Side-chain changes in an antibody Fv modelled against a Paucilactobacillus Death-on-curing family protein

The antibody covers a largely helical surface of the target, a Death-on-curing family protein from Paucilactobacillus, where hydrophobic side chains lie among amides and basic residues. All structures and effects described here are computed, and none rests on a binding measurement.

Target sequence: MNNIIYLTADIVIAINHQIVEINGVPKQKASIKDSKALESLIALPKQTSFGQELYPSMSAKAAIIFIKIIKKHVFADANKRTAVISLLWFLRKNNYNLNVNQKQLADYTLLIAKTDDNQLNYNNIIRWIDERISKTV

Starting Fv: VH: EVQLVESGGGLVQPGGSLKLSCAASGFSLSFNWVHWVRQASGKGLEWVGRIKDKTDGYATAYAASMRGRLTISRDDSKNTAFLQMNSLKSDDTAMYYCVIRFFYGKSQWGQGTLVTVSS VL: DIVMTQSPLSLSVTPGEPASISCRSSQSLVDSNGYTYLEWYLQKPGQSPQPLIYLVSDRYSGVPDRFSGSGSGTDFTLKIIRVEAEDAGTYYCMQGVQDPITFGQGTRLEIK

Predicted complex (target, then binder):
Amino acid sequence: MNNIIYLTADIVIAINHQIVEINGVPKQKASIKDSKALESLIALPKQTSFGQELYPSMSAKAAIIFIKIIKKHVFADANKRTAVISLLWFLRKNNYNLNVNQKQLADYTLLIAKTDDNQLNYNNIIRWIDERISKTV
Amino acid sequence: EVQLVESGGGLVQPGGSLKLSCAASGFSLSFNWVHWVRQASGKGLEWVGRIKDKTDGYATAYAASMRGRLTISRDDSKNTAFLQMNSLKSDDTAMYYCVIRFFYGKSQWGQGTLVTVSS
Amino acid sequence: DIVMTQSPLSLSVTPGEPASISCRSSQSLVDSNGYTYLEWYLQKPGQSPQPLIYLVSDRYSGVPDRFSGSGSGTDFTLKIIRVEAEDAGTYYCMQGVQDPITFGQGTRLEIK
Repeated sequence: MNNIIYLTADIVIAINHQIVEINGVPKQKASIKDSKALESLIALPKQTSFGQELYPSMSAKAAIIFIKIIKKHVFADANKRTAVISLLWFLRKNNYNLNVNQKQLADYTLLIAKTDDNQLNYNNIIRWIDERISKTV
Repeated sequence: EVQLVESGGGLVQPGGSLKLSCAASGFSLSFNWVHWVRQASGKGLEWVGRIKDKTDGYATAYAASMRGRLTISRDDSKNTAFLQMNSLKSDDTAMYYCVIRFFYGKSQWGQGTLVTVSS
Repeated sequence: DIVMTQSPLSLSVTPGEPASISCRSSQSLVDSNGYTYLEWYLQKPGQSPQPLIYLVSDRYSGVPDRFSGSGSGTDFTLKIIRVEAEDAGTYYCMQGVQDPITFGQGTRLEIK
């Protein structure tokens, strides 16, 4: 049975809230800037066009959530760290390991954050993840 | 404010049963694993068991010394976890803590609830 | 089970002097994603354990920067740069990489 466990708005909000407490930033509601954008981006992994998924692979689903959390600035703080932890959560819950260390992932996250939206190559990011994931069960 | 509050401790006779509660506020329990840890007076800390979240099928694990006498459960709609203890012995006398382990390695502890097993 | 061994078990320090506590694990605490699940706690008499450090070196919110953690693999250290009276208590290391979660036997820190 290949039922995919997806991130929800509540899970991503919970992740951001837990990260932000380290820095002493305000309550969960105070930390979210755009709840509608959050609801939209968590729906993207399931998006279809003409009856076919736009993000059919695990790496494609993981990539679209990771990129959008980084770029859409849904939270007041910790958008990059929230994206990293959300990516790891999604992969781990679906029985994948991401075979990178924290520095490699942080550096890649920063690269995505610094790249202009119109210059971002989604297929390269999907490939980067695909080459580094492995199934645990 | 983020809080964990244990309750349900007290005095119970050997062979008795007791159910502890761990109520979370200020965050959702639903996506986190819940552990129970105990400490006898003047002793070290001892893991008792845990329950995973819904996405892991609420899978449980227990310390070998406690296996068969404990049941850990949760009710995510009430943001609460439970530790049912049966066939209690005097050496189960301890402070019992619930501990939430967040995905990225951070933990949240409650203040504890005291269980005393004495005739 | 992963055995956590602390040294020293007791330490007496003059206020303003440094303190160092060692924790060794019987096997690696590194998970498949490279995270090292080693935490440090302070327990004052009559109180619950107070978290200090997670992931080897990250301070919990509100923990003074005179506390620092370091180490890798199986060998870890908690340092207090300048000990203050409020630092007295028992320090525990903890591994969270696998069940059962295990703790060191504790290090009692006394202030002279």

Numbering is sequential along each chain and follows no antibody scheme. Antibody residues carry VH or VL, and target residues have no prefix. Each design is made from, and compared with, the best so far, called the working design.

The variant with VH G26S and VH T55L should bind less tightly than the starting Fv. VH G26 only grazes H17, whereas VH T55 in CDR-H2 rests against I5, W89 and K93 and hydrogen-bonds to K93. Leucine cannot make that bond, a possible cause, but the variant has no reliable pose to confirm it.

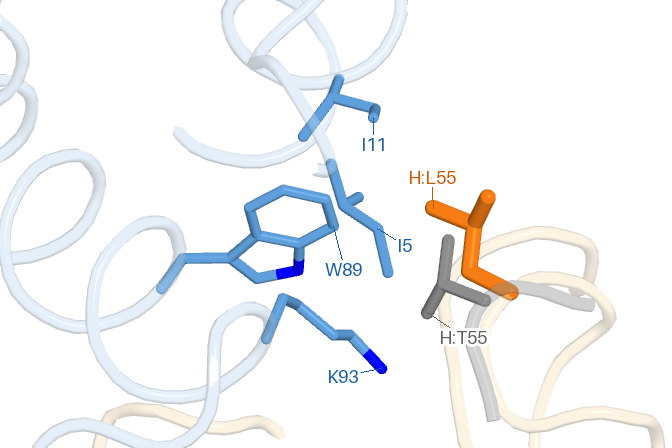
VH T55L near target I5, I11, W89 and K93, with the old side chain gray, the new one orange and target residues blue. In every panel, a dashed line is a polar contact in that particular model; the description keeps to bonds found in a majority of the models.

For VL Y35N with VL Y54H, the predicted verdict is a large loss. VL Y35 in CDR-L1 lies against L88 and Q102, while framework residue VL Y54 has no consistent contact. The complex cannot be placed with confidence, though the smaller, polar asparagine would probably cover L88 poorly.

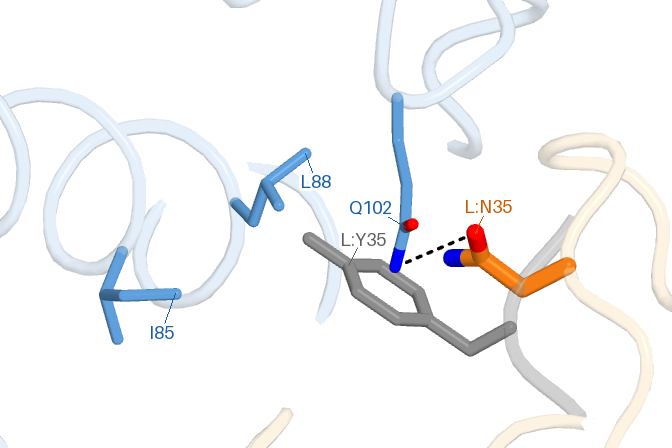
VL Y35N with target I85, L88 and Q102.

Under VH D53W and VH Y104F, the modelled interface becomes much weaker. Tryptophan removes the charge that pairs VH D53 with K93. Phenylalanine lacks the hydroxyl of VH Y104, a CDR-H3 residue that hydrogen-bonds to the backbone of Q18 and I19. No dependable pose emerges, and the two effects cannot be separated.

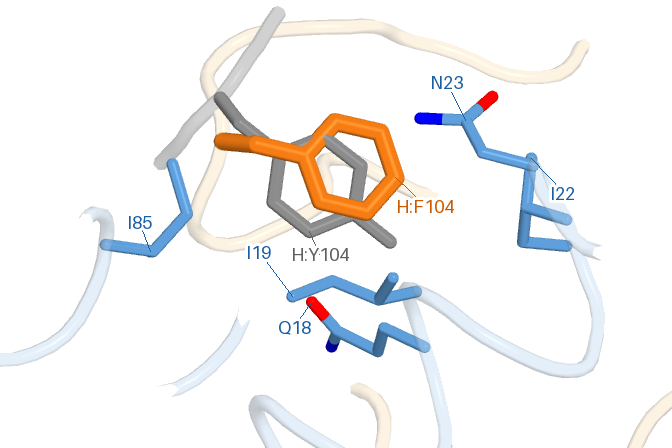
VH Y104F with target Q18, I19, I22, N23 and I85.

By the model's reckoning, VH T55L with VH F103S gives a far weaker binder. VH F103 in CDR-H3 sits against I85, L88, W89 and R92, a mostly nonpolar patch that serine is too small to fill. The pose is again uncertain, but the deficit exceeds that of the earlier VH T55L design, suggesting that the ring matters.

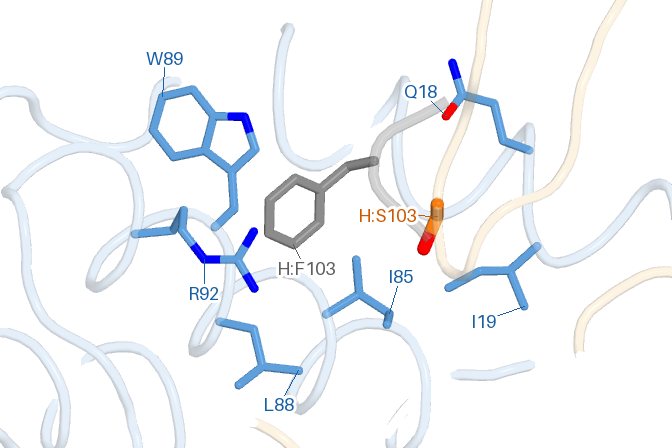
VH F103S, laid onto the earlier design's pose, with target Q18, I19, I85, L88, W89 and R92.

Once VH L29F and VH N32D are in CDR-H1, predicted affinity is higher. VH N32 only brushes Q18, whereas aspartate hydrogen-bonds to it, as suits a carboxylate facing an amide. Neither residue at VH 29 makes steady target contact, and VL N33 loses its hydrogen bond to R92. The new bond may explain the gain, although an indirect effect of the phenylalanine is possible. Both changes enter the working design.

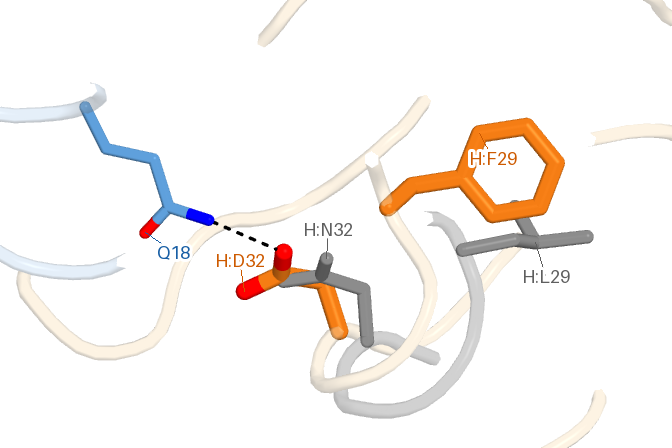
VH N32D and VH L29F with target Q18.

The variant with VH G26S and VH F31M should bind less tightly than the working design. The glancing contact at VH 26 moves from H17 to E21. VH F31 covers D10, I11 and A14, while methionine shifts to A14, I15 and Q18. Leaving I11 may be costly, though VH K106 also gains a hydrogen bond to N23 and VL Y60 loses contact with it.

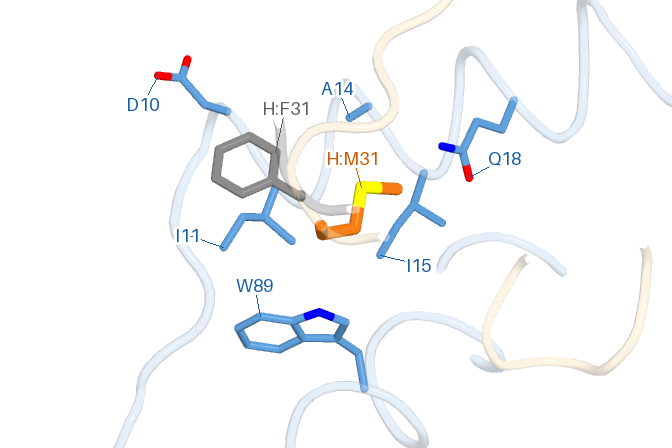
VH F31M with target D10, I11, A14, I15, Q18 and W89.

The computed verdict on VH T55S with VL G34R is a large loss. Serine keeps the K93 hydrogen bond and the W89 contact but, lacking threonine's methyl group, leaves I5. Arginine packs against V100 and bonds to its backbone, where glycine hardly reached. N23 again gains VH K106 and loses VL Y60. These contacts do not readily explain so large a drop.

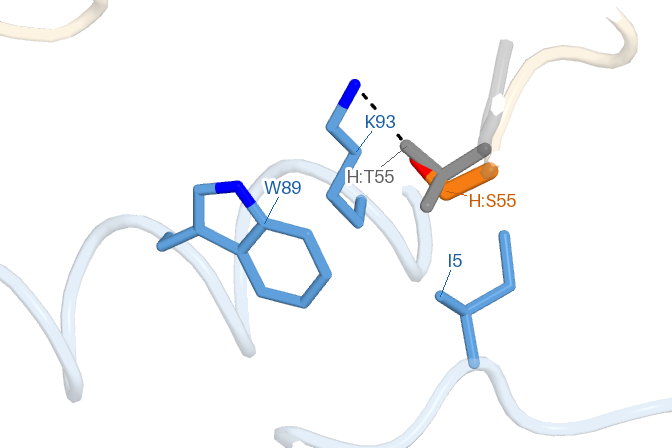
VH T55S with target I5, W89 and K93.

Under VH Y104E and VL Y35F, the predicted interface is about as strong as before, and neither change is kept. Glutamate retains contact with I19 and I85 but gives up tyrosine's packing and backbone hydrogen bond at Q18, where VH K106 now bonds instead. VL F35 still meets L88 and Q102, so that hydroxyl appears dispensable.

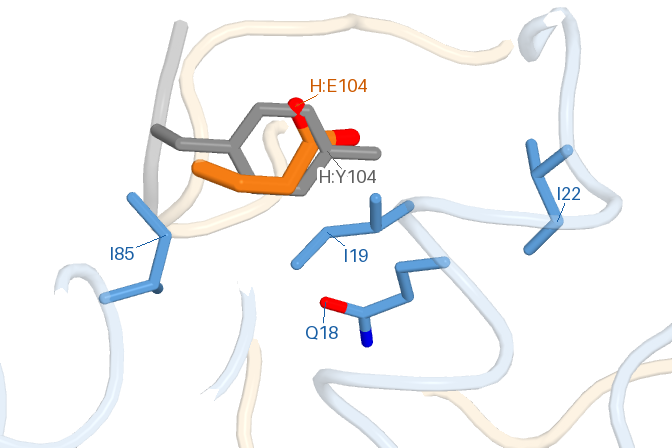
VH Y104E with target Q18, I19, I22 and I85.

By the model's reckoning, VH F31I with VH Y104I makes a stronger binder. VH I31 keeps I11 and A14 and lets go of D10. VH I104 packs against Q18, I19 and I85, as tyrosine did, without the backbone hydrogen bond. Compact, branched side chains may fit these helical surfaces better, although neither change can be credited alone. Both are carried into the working design.

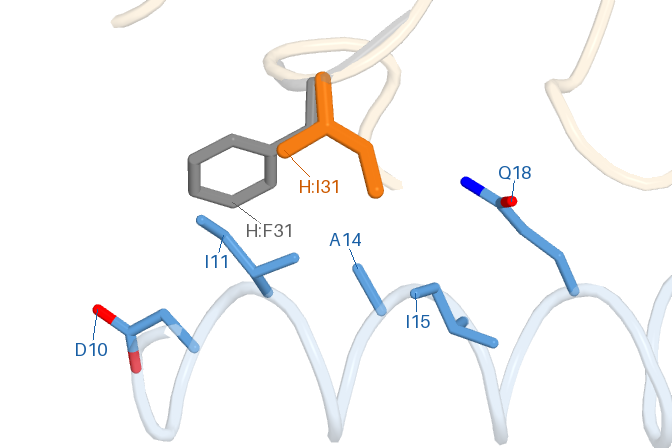
VH F31I with target D10, I11, A14, I15 and Q18.

With VH D53Q and VL Y60L in the sequence, expected affinity is lower. Neutral glutamine trades the K93 salt bridge for a marginal contact, and neighbouring VH T55 loses its hold on K93 too. In CDR-L2, VL Y60 packs against N23, but leucine only skims I22 and N23, and VH K106 loses its bond to the N23 backbone. Either weakened site could be responsible.

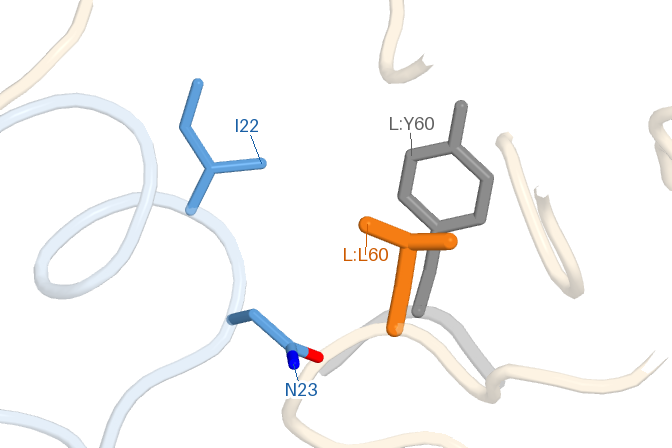
VL Y60L with target I22 and N23.

The variant with VH K106S and VH Q108M should bind about as well as the working design, which is retained. VH K106 bonds to the backbone of Q18, I19 and N23 and lies along I22 and N23, whereas serine keeps only a hydrogen bond to N23. VL S61 also loses its packing on N23. Methionine settles against I22, which glutamine scarcely reached, and may offset these losses.

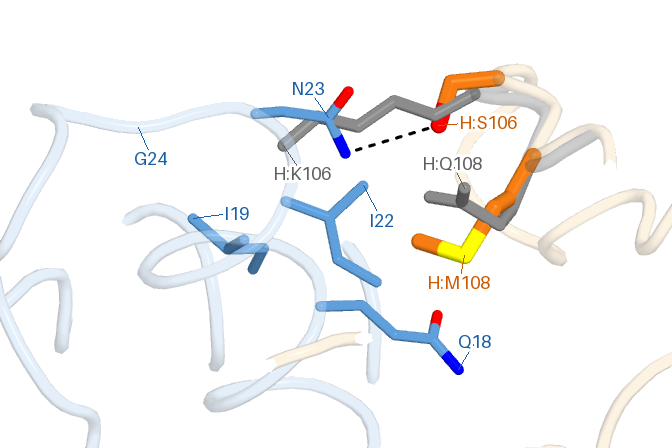
VH K106S and VH Q108M with target Q18, I19, I22, N23 and G24.

For VH F103Y with VL Y35F, the modelled verdict is a loss. VH Y103 keeps L88 and W89 but loses I85 and R92, while VL F35 preserves its contacts. Since VL Y35F also appeared in a neutral design, the likelier cause is a hydroxyl that fits poorly in the nonpolar patch around VH 103.

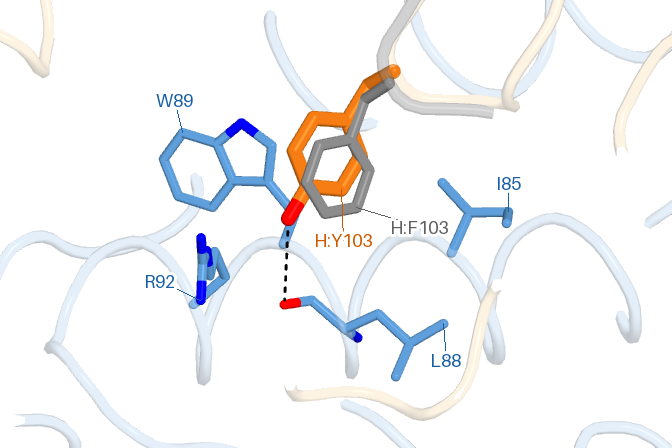
VH F103Y with target I85, L88, W89 and R92.

Under VH S28F and VH D56E, the computed interface becomes weaker. Phenylalanine, like serine, makes only slight contact with Q18. Glutamate preserves the K93 salt bridge, but VH T55 no longer packs against that lysine. The longer acid may disturb the local fit, though the contacts offer little explanation.

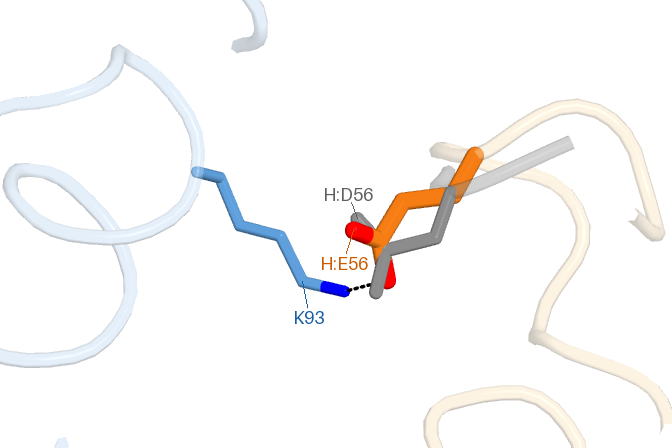
VH D56E with target K93.

By the model's reckoning, VH I104F with VL S61Y is a weaker binder. VH F104 keeps I85 but loses Q18 and I19. VL Y61 spreads across N23, G24, V25 and P26, without the hydrogen bond that VL S61 makes to N23 through its backbone. VH V2 gains contact with I22 and VH I31 with Q18, yet the added packing apparently fails to compensate.

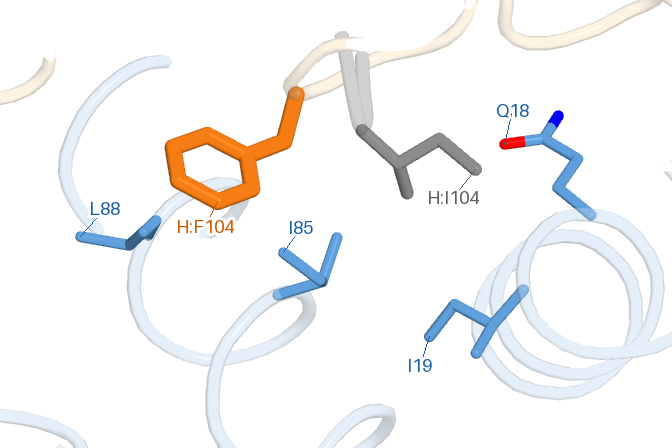
VH I104F with target Q18, I19, I85 and L88.

The best design overall carries VH L29F, F31I, N32D and Y104I, with VL unchanged. It is predicted to bind far better than the starting Fv, and its interface is modelled with moderate confidence.

Final Fv: VH: EVQLVESGGGLVQPGGSLKLSCAASGFSFSIDWVHWVRQASGKGLEWVGRIKDKTDGYATAYAASMRGRLTISRDDSKNTAFLQMNSLKSDDTAMYYCVIRFFIGKSQWGQGTLVTVSS VL: DIVMTQSPLSLSVTPGEPASISCRSSQSLVDSNGYTYLEWYLQKPGQSPQPLIYLVSDRYSGVPDRFSGSGSGTDFTLKIIRVEAEDAGTYYCMQGVQDPITFGQGTRLEIK

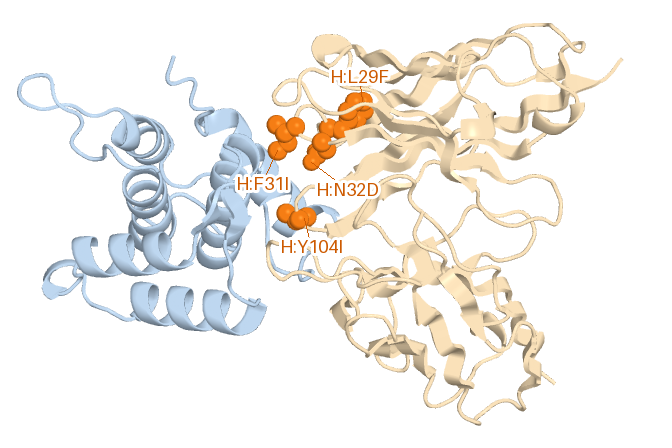
The whole final complex, with the target pale blue, the antibody pale orange and side chains that differ from the start shown as orange spheres.

Because the changes come in pairs, preferences at single positions remain inferences. The predictions favor a hydrophobic centre, with phenylalanine at VH 103 against I85, L88 and W89, an aromatic ring at VL 35 beside L88, and isoleucines at VH 31 over I11 and A14 and at VH 104 over Q18, I19 and I85. Around it they favor aspartate at VH 32 for Q18, and aspartates at VH 53 and VH 56 with threonine at VH 55 for K93. The best design also retains the VL D31 salt bridge to R92 and the contacts of VH K106, VL Y60 and VL S61 with N23, although the lysine appears replaceable when VH 108 is methionine.

The predictions argue against serine or tyrosine at VH 103, phenylalanine at VH 104, asparagine at VL 35, and changes to the three residues that hold K93. Added bulk at the rim, as at VL 34 or VL 61, brings new contacts but appears only in designs predicted to bind less well.